Side-chain substitutions in a nanobody against an Ohtaekwangia response regulator

The target was a response regulator receiver domain-containing protein from Ohtaekwangia.

Target sequence: MSLRVLIVDDDGVIVLLHKRIIMNSGLCSDPMVFSNGKTALEYLHAHVQEASRYLILLDINMPVMNGWEFLDSIKSTSLAMQVKVIVISSSINSSDREKAGQYTEVINYIEKPLKQDQLTGFSIS

Starting nanobody, numbered sequentially: EVQLVESGGGLVQTGDSLRLSCAASGSISSLNLTAWFRQAPGKQRELVARVFSSGLQFYADFAKVRFTISRDTAKQTVYLQMSSLRPEDTAVYYCAVMALFDTYWGQGTQVTVSS

Predicted structure:
Amino acid sequence: MSLRVLIVDDDGVIVLLHKRIIMNSGLCSDPMVFSNGKTALEYLHAHVQEASRYLILLDINMPVMNGWEFLDSIKSTSLAMQVKVIVISSSINSSDREKAGQYTEVINYIEKPLKQDQLTGFSIS
Amino acid sequence: EVQLVESGGGLVQTGDSLRLSCAASGSISSLNLTAWFRQAPGKQRELVARVFSSGLQFYADFAKVRFTISRDTAKQTVYLQMSSLRPEDTAVYYCAVMALFDTYWGQGTQVTVSS
Repeated sequence: MSLRVLIVDDDGVIVLLHKRIIMNSGLCSDPMVFSNGKTALEYLHAHVQEASRYLILLDINMPVMNGWEFLDSIKSTSLAMQVKVIVISSSINSSDREKAGQYTEVINYIEKPLKQDQLTGFSIS
Repeated sequence: EVQLVESGGGLVQTGDSLRLSCAASGSISSLNLTAWFRQAPGKQRELVARVFSSGLQFYADFAKVRFTISRDTAKQTVYLQMSSLRPEDTAVYYCAVMALFDTYWGQGTQVTVSS
């Protein structure tokens, strides 16, 4: 069962950097890109029957559907069992850190840009 | 594969403190999430606290004031410091390491709090 990686961020420079880092890590050769949470959520719902596993690099501050709204939409559905989320933030503050920790799908909270060594150690079966 | 061994449990009195330790026999990666869970008799296993590789910590409501999770990557060890223990904290406490979609569990350590 292969891992699919989604980069959900509206900043084109960040997207290019994170795409390169994901490809260099060996986690995924072709990470998908979404500029907002709504289109990412629509993709996930359309593919829920494929029983795929997703790692999502999720920016919080996005237009249309922000990262918190995206997480709220996931946690009440069967998708929650298929996704793991790394929350990506422009800055780190205590209230956002605590909020991110309340979501069981969230496995890390990282100040952007992501660094190559922050992806080492993941096990993919 | 990671193997986890919990220690530090035991019988204590209401109001006492305990420190639980969890030793990992493999490398805990900088991206692994580590956590403590507990299971009281007749209840489902519930999250107590978790710590992200970034150092960010999250606590269940019942644990926010009285418990502290920490991790020492040099010693490959995760700790749960428990204070002001109550009889309702009586449970088997489990250490967990979460690598993306795989979860590794320890065998558990019994904590019993008498009145």

Every structure and outcome here was computed rather than measured.

The first step put lysine in place of Phe52 and methionine in place of Phe58, both in the binder's CDR2. Phe52 had rested on target Val106, Ile107 and Asn108, and Phe58 on target Gly101. The short version: much worse predicted binding. No reliable pose emerged, perhaps because a charge suited the largely nonpolar patch poorly.

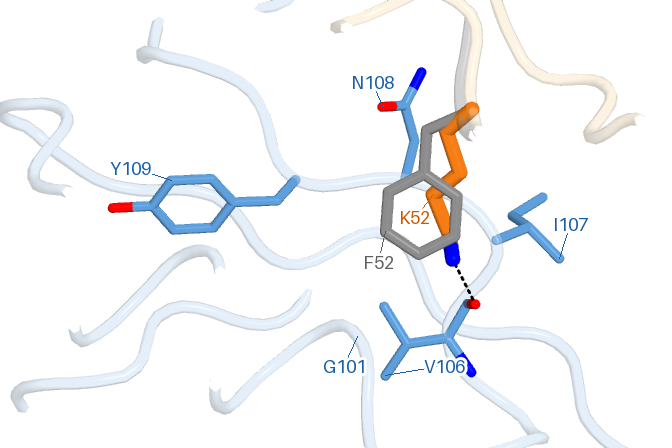
Lysine in place of Phe52 near target Val106, Ile107 and Asn108, with the old side chain gray, the new one orange and target residues blue. Throughout, dashed lines are the polar contacts of just the one model drawn; a bond that most other predictions lack is treated as absent in the text.

Next came asparagine in place of CDR2's Arg50, which hydrogen-bonded to the target backbone at Gly101 and Tyr103, and glutamine in place of CDR3's Phe101, which lay against target Leu3, Arg53, Tyr54 and Gln82 through Lys84. Placed in the incumbent, still the starting design, these shifted predicted binding unfavorably. The pose was uncertain, but asparagine plausibly lacked arginine's reach, and glutamine the ring's nonpolar surface.

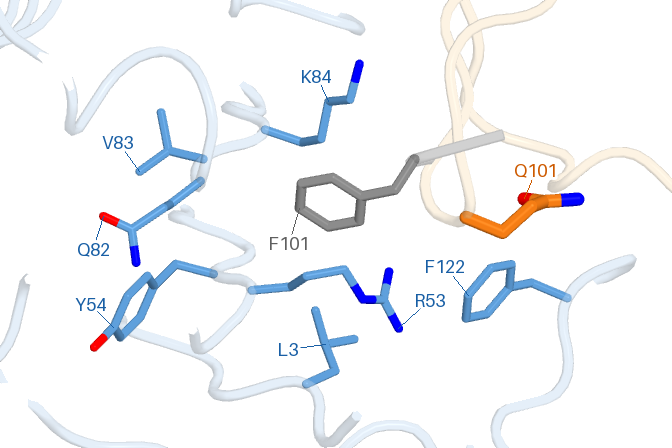
Glutamine in place of Phe101, near target Arg53, Tyr54 and Lys84.

The third step tried glutamine in place of Phe58 and tryptophan in place of Phe101, changing the binder's rings at target Gly101 and around target Lys84. This variant showed a large loss in predicted affinity. Without a dependable pose, the cause remained unclear.

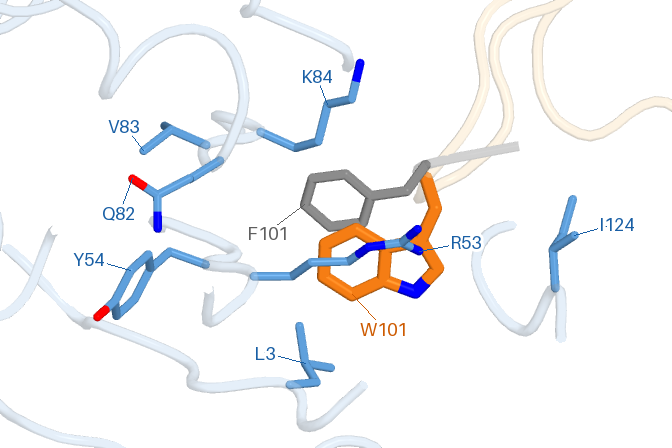
Tryptophan in place of Phe101, near target Arg53, Tyr54 and Lys84.

Serine then went in place of both Arg50 and Phe58, the binder residues meeting target Gly101. The variant was predicted to bind less tightly than the incumbent. It found no convincing pose; two such short side chains probably left that surface uncovered.

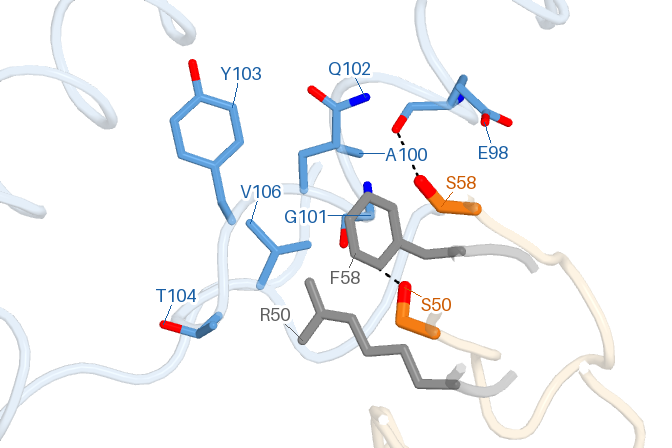
Serines in place of Arg50 and Phe58, near target Gly101 and Tyr103.

The fifth step used phenylalanine in place of CDR1's Leu31, which had no stable target contact, and aspartate in place of Phe58, over target Gly101. For predicted binding, the pair was detrimental. The pose was again unresolved. Glycine exposes backbone that a flat ring can cover, a role probably ill suited to aspartate.

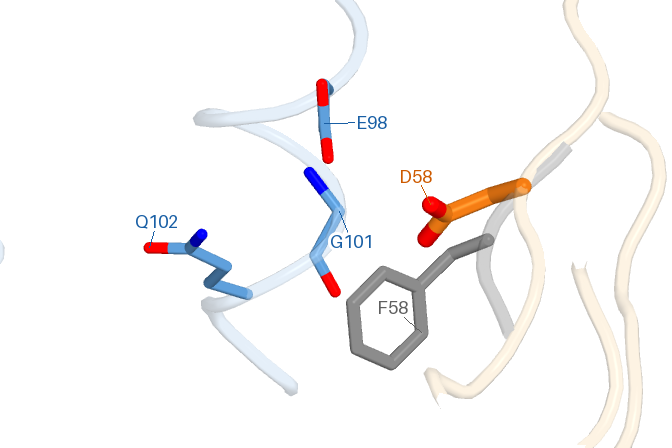
Aspartate in place of Phe58, near target Glu98, Gly101 and Gln102.

The sixth step put methionine in place of Phe52, on target Val106 through Asn108, and valine in place of CDR2's Leu56, on target Arg97 and Tyr109. The computed verdict was greatly improved binding, making this the incumbent. Met52 kept the same partners, while Val56 retained only Arg97. The pose shifted: binder Ser30 gained hydrogen bonds to target Asn108 and Gln118, and binder Leu31 reached target Leu27. Slimmer nonpolar side chains may have let CDR1 settle in, though neither substitution was tested alone.

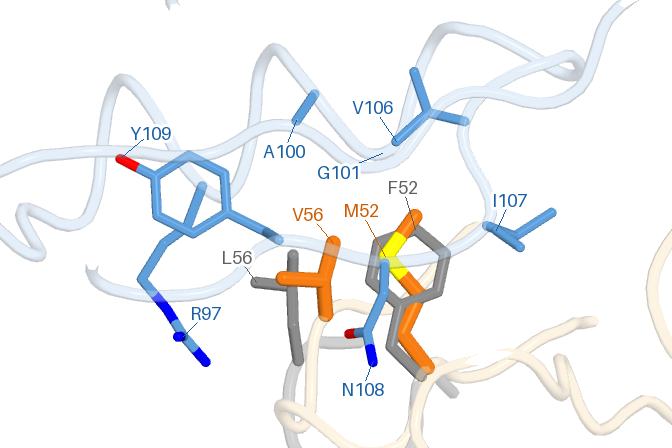
Methionine in place of Phe52 and valine in place of Leu56, near target Arg97 and Val106 through Tyr109.

Asparagine was next put in place of CDR1's Gly26, which grazed target Phe122, with proline in place of Phe101, then lying on target Arg53 and Gln82 through Lys84. In short, binding was expected to be much worse. Asn26 made no lasting contact and Pro101 kept only Arg53. The pose moved, adding contacts such as binder Leu47 on target Thr104 but undoing the recent CDR1 gains. Proline probably could not fill the ring's space.

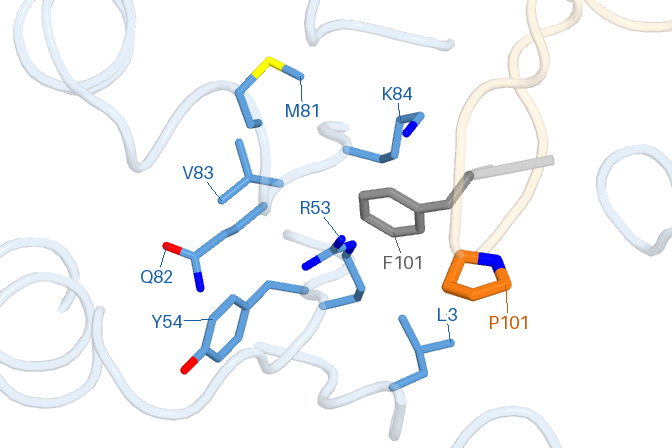
Proline in place of Phe101, near target Arg53 and Gln82 through Lys84.

The eighth step tried glutamine in place of Gly26, at the edge of target Phe122, and histidine in place of Phe58, now on target Gly101 and Gln102. Together they shifted predicted binding favorably and were carried forward. Gln26 only brushed Phe122, and His58 stayed on Gly101. These contacts did not explain the gain, although histidine, unlike the earlier replacements there, preserved a flat ring.

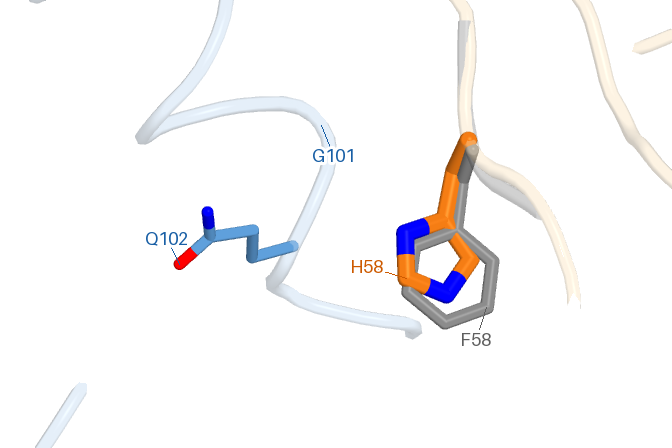
Histidine in place of Phe58, near target Gly101 and Gln102.

Then came glutamine in place of binder Ser30, which hydrogen-bonded to target Asn108 and Gln118, and glycine in place of Leu31, which touched target Leu27 and Leu119. The variant showed a loss in computed affinity. Gln30 held no consistent contact, Gly31 skimmed target Thr120 and Phe122, and binder Leu33 left target Ile107. The loop had apparently lost both polar and nonpolar anchors.

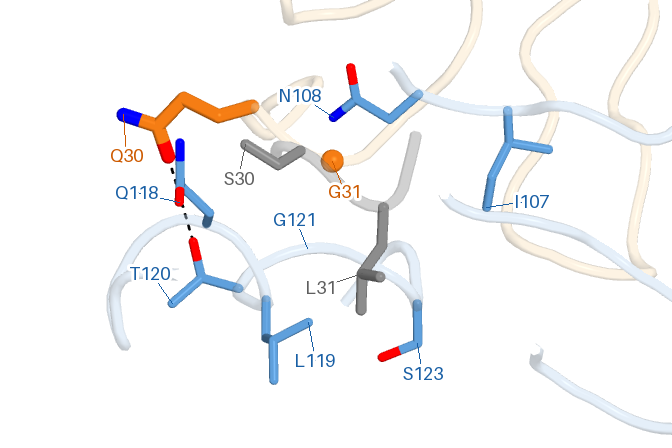
Glutamine in place of Ser30 and glycine in place of Leu31, near target Asn108, Gln118 and Leu119.

The tenth step put tyrosine in place of both Val56, on target Arg97, and CDR3's Leu100, in light contact with target Leu3, Leu55, Lys84 and Ile107. The variant was expected to bind far less tightly than the incumbent. No trustworthy pose emerged; either ring may have been too bulky.

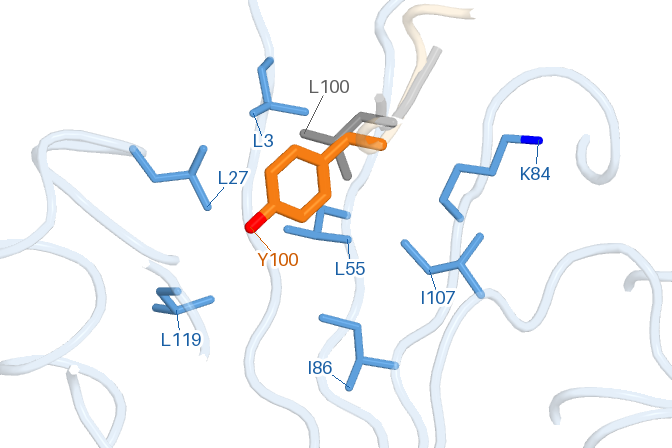
Tyrosine in place of Leu100, near target Leu3, Leu55, Lys84 and Ile107.

In CDR1, arginine then went in place of Ser29, which hydrogen-bonded to the backbone of target Thr120, and valine in place of Leu33, on target Ile107. For modelled binding this was beneficial, and the variant became the incumbent. Arg29 lay along target Thr120 and Gly121, and Val33 kept Ile107. Binder Ser30 and Leu31 gained backbone-to-backbone hydrogen bonds with Thr120, suggesting a better-seated loop, although binder Ser54 lost its bond to target Tyr109.

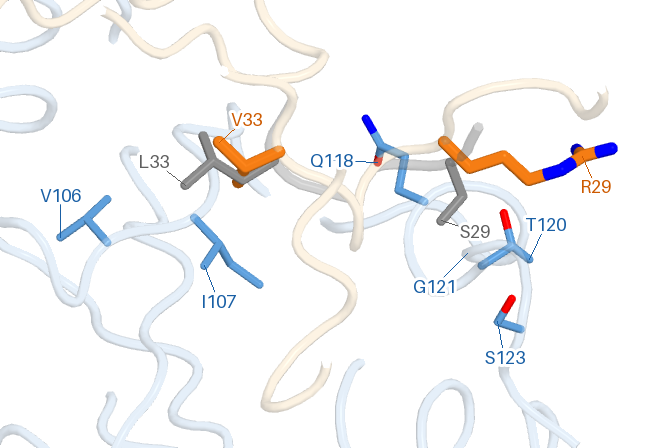
Arginine in place of Ser29 and valine in place of Leu33, near target Ile107, Thr120 and Gly121.

The twelfth step used leucine in place of Arg50, bonded to the target backbone at Gly101, Tyr103 and Val106, and tyrosine in place of CDR2's Ser53, bonded to target Asn108. Predicted binding worsened. Leu50 had no persistent contact and Tyr53 scarcely reached Asn108. The missing hydrogen bonds were the likely cost, since leucine's side chain cannot donate to backbone carbonyls.

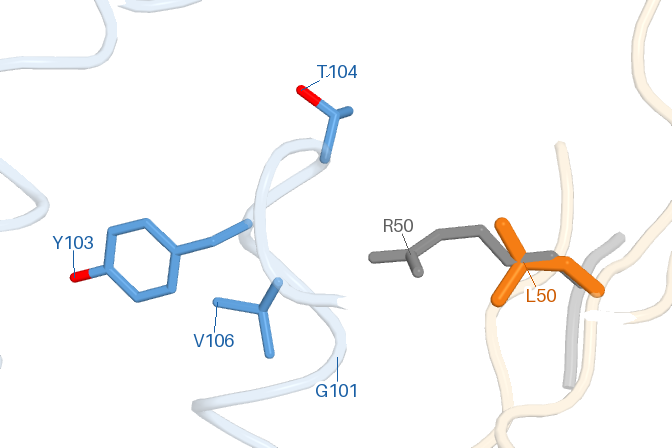
Leucine in place of Arg50, near target Gly101, Tyr103 and Val106.

Leucine next went in place of both Val33, on target Ile107, and CDR2's Ser54, hydrogen-bonded to target Arg97 and Asn108. The short version was that binding was predicted to be much weaker. Leu33 hardly touched Ile107, while Leu54 met target Ile92 and Tyr109 and kept the Arg97 bond but lost those to Asn108. Binder Leu31 found new partners, but binder Gln26 and Ile28 left target Phe122, suggesting that the added bulk displaced CDR1.

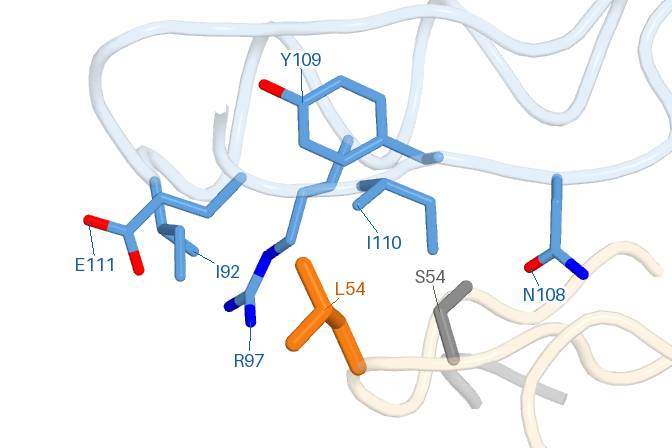
Leucine in place of Ser54, near target Ile92, Arg97, Asn108 and Tyr109.

The fourteenth step put tryptophan in place of both Val56, on target Arg97, and Phe101, on target Arg53, Tyr54 and Gln82 through Lys84. In the incumbent, these shifted predicted binding very unfavorably. Trp56 spread across to target Ala100, Gly101, Val106, Asn108 and Tyr109, and Trp101 added target Leu3. However, CDR1 lost packing on target Thr120 and Phe122, so the local gains apparently came at the expense of overall fit.

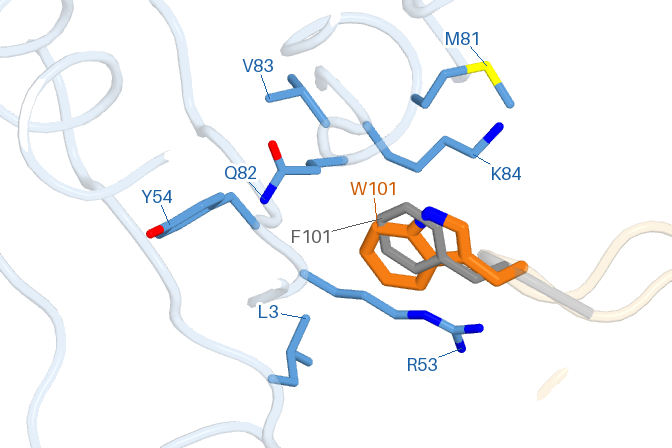
Tryptophan in place of Phe101, near target Leu3, Arg53, Tyr54 and Lys84.

Valine was then tried in place of binder Ile28, on target Phe122, with lysine in place of Arg29, on target Thr120 and Gly121. Predicted affinity was essentially unchanged, and the incumbent stayed. Val28 touched Phe122 more lightly, Lys29 kept both partners, and binder His58 lost a hydrogen bond to target Gly101. Similar side chains seemingly did much the same job.

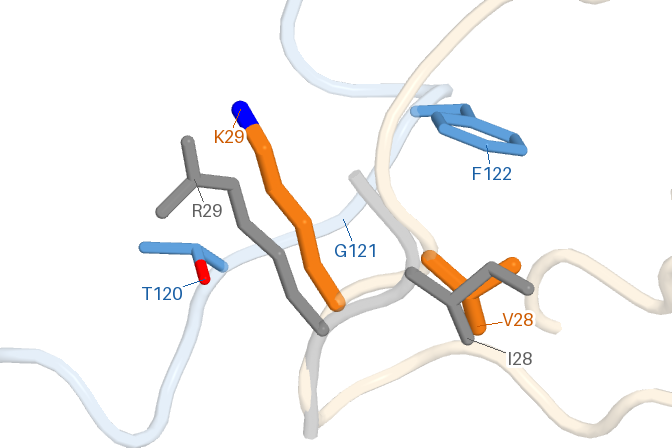
Valine in place of Ile28 and lysine in place of Arg29, near target Thr120 through Phe122.

The sixteenth step put tyrosine in place of Phe101, in its site around target Lys84, and phenylalanine in place of CDR3's Tyr104, which touched and hydrogen-bonded to target Ser123. The variant was predicted to bind far less tightly than the incumbent and had no reliable pose. The added hydroxyl may have fitted poorly, or the removed one may have been needed.

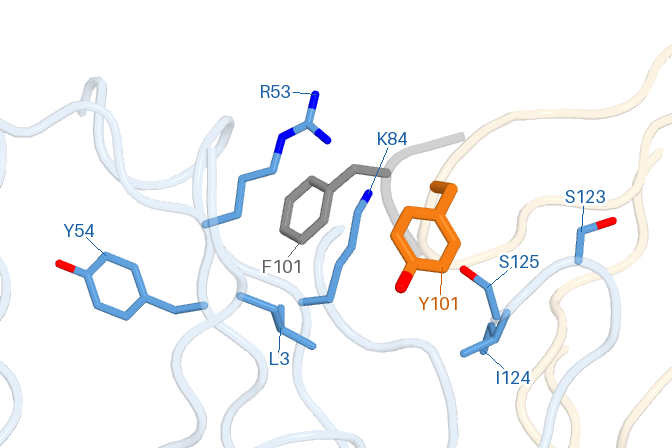
Tyrosine in place of Phe101, overlaid on the earlier design's pose near target Arg53, Tyr54 and Lys84.

The best design came from step eleven, carrying Gln26, Arg29, Val33, Met52, Val56 and His58. Its interface was confidently modelled, and its predicted binding was far better than the starting design's.

Final sequence: EVQLVESGGGLVQTGDSLRLSCAASQSIRSLNVTAWFRQAPGKQRELVARVMSSGVQHYADFAKVRFTISRDTAKQTVYLQMSSLRPEDTAVYYCAVMALFDTYWGQGTQVTVSS

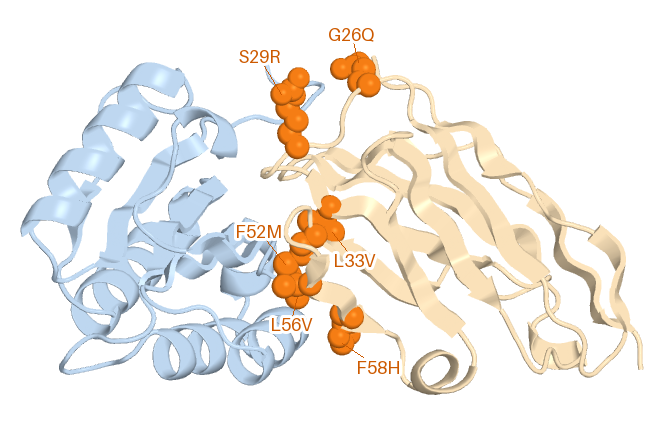
The final complex, with the target pale blue, the binder pale orange and side chains that differ from the start as orange spheres.

Because substitutions came in pairs, preferences at single positions remained inferences. The predictions favored CDR1 seated along target Gln118 through Phe122, with a long arginine or lysine at binder position 29, serine at 30, leucine at 31 and compact valine at 33. In CDR2, they favored Arg50 reaching the target backbone, flexible, nonpolar Met52 on target Val106 through Asn108, small hydrogen-bonding serines at 53 and 54 beside target Asn108, valine at 56 against target Arg97, and a ring such as His58 over target Gly101. In CDR3, they favored keeping Phe101 in the site around target Lys84, and Tyr104 at target Ser123.

The predictions argued against replacing binder Arg50 or Phe101, putting lysine at 52, or adding bulk at 53, 54 or 56. Extra contacts in one spot were not favored when they came with a loosened CDR1.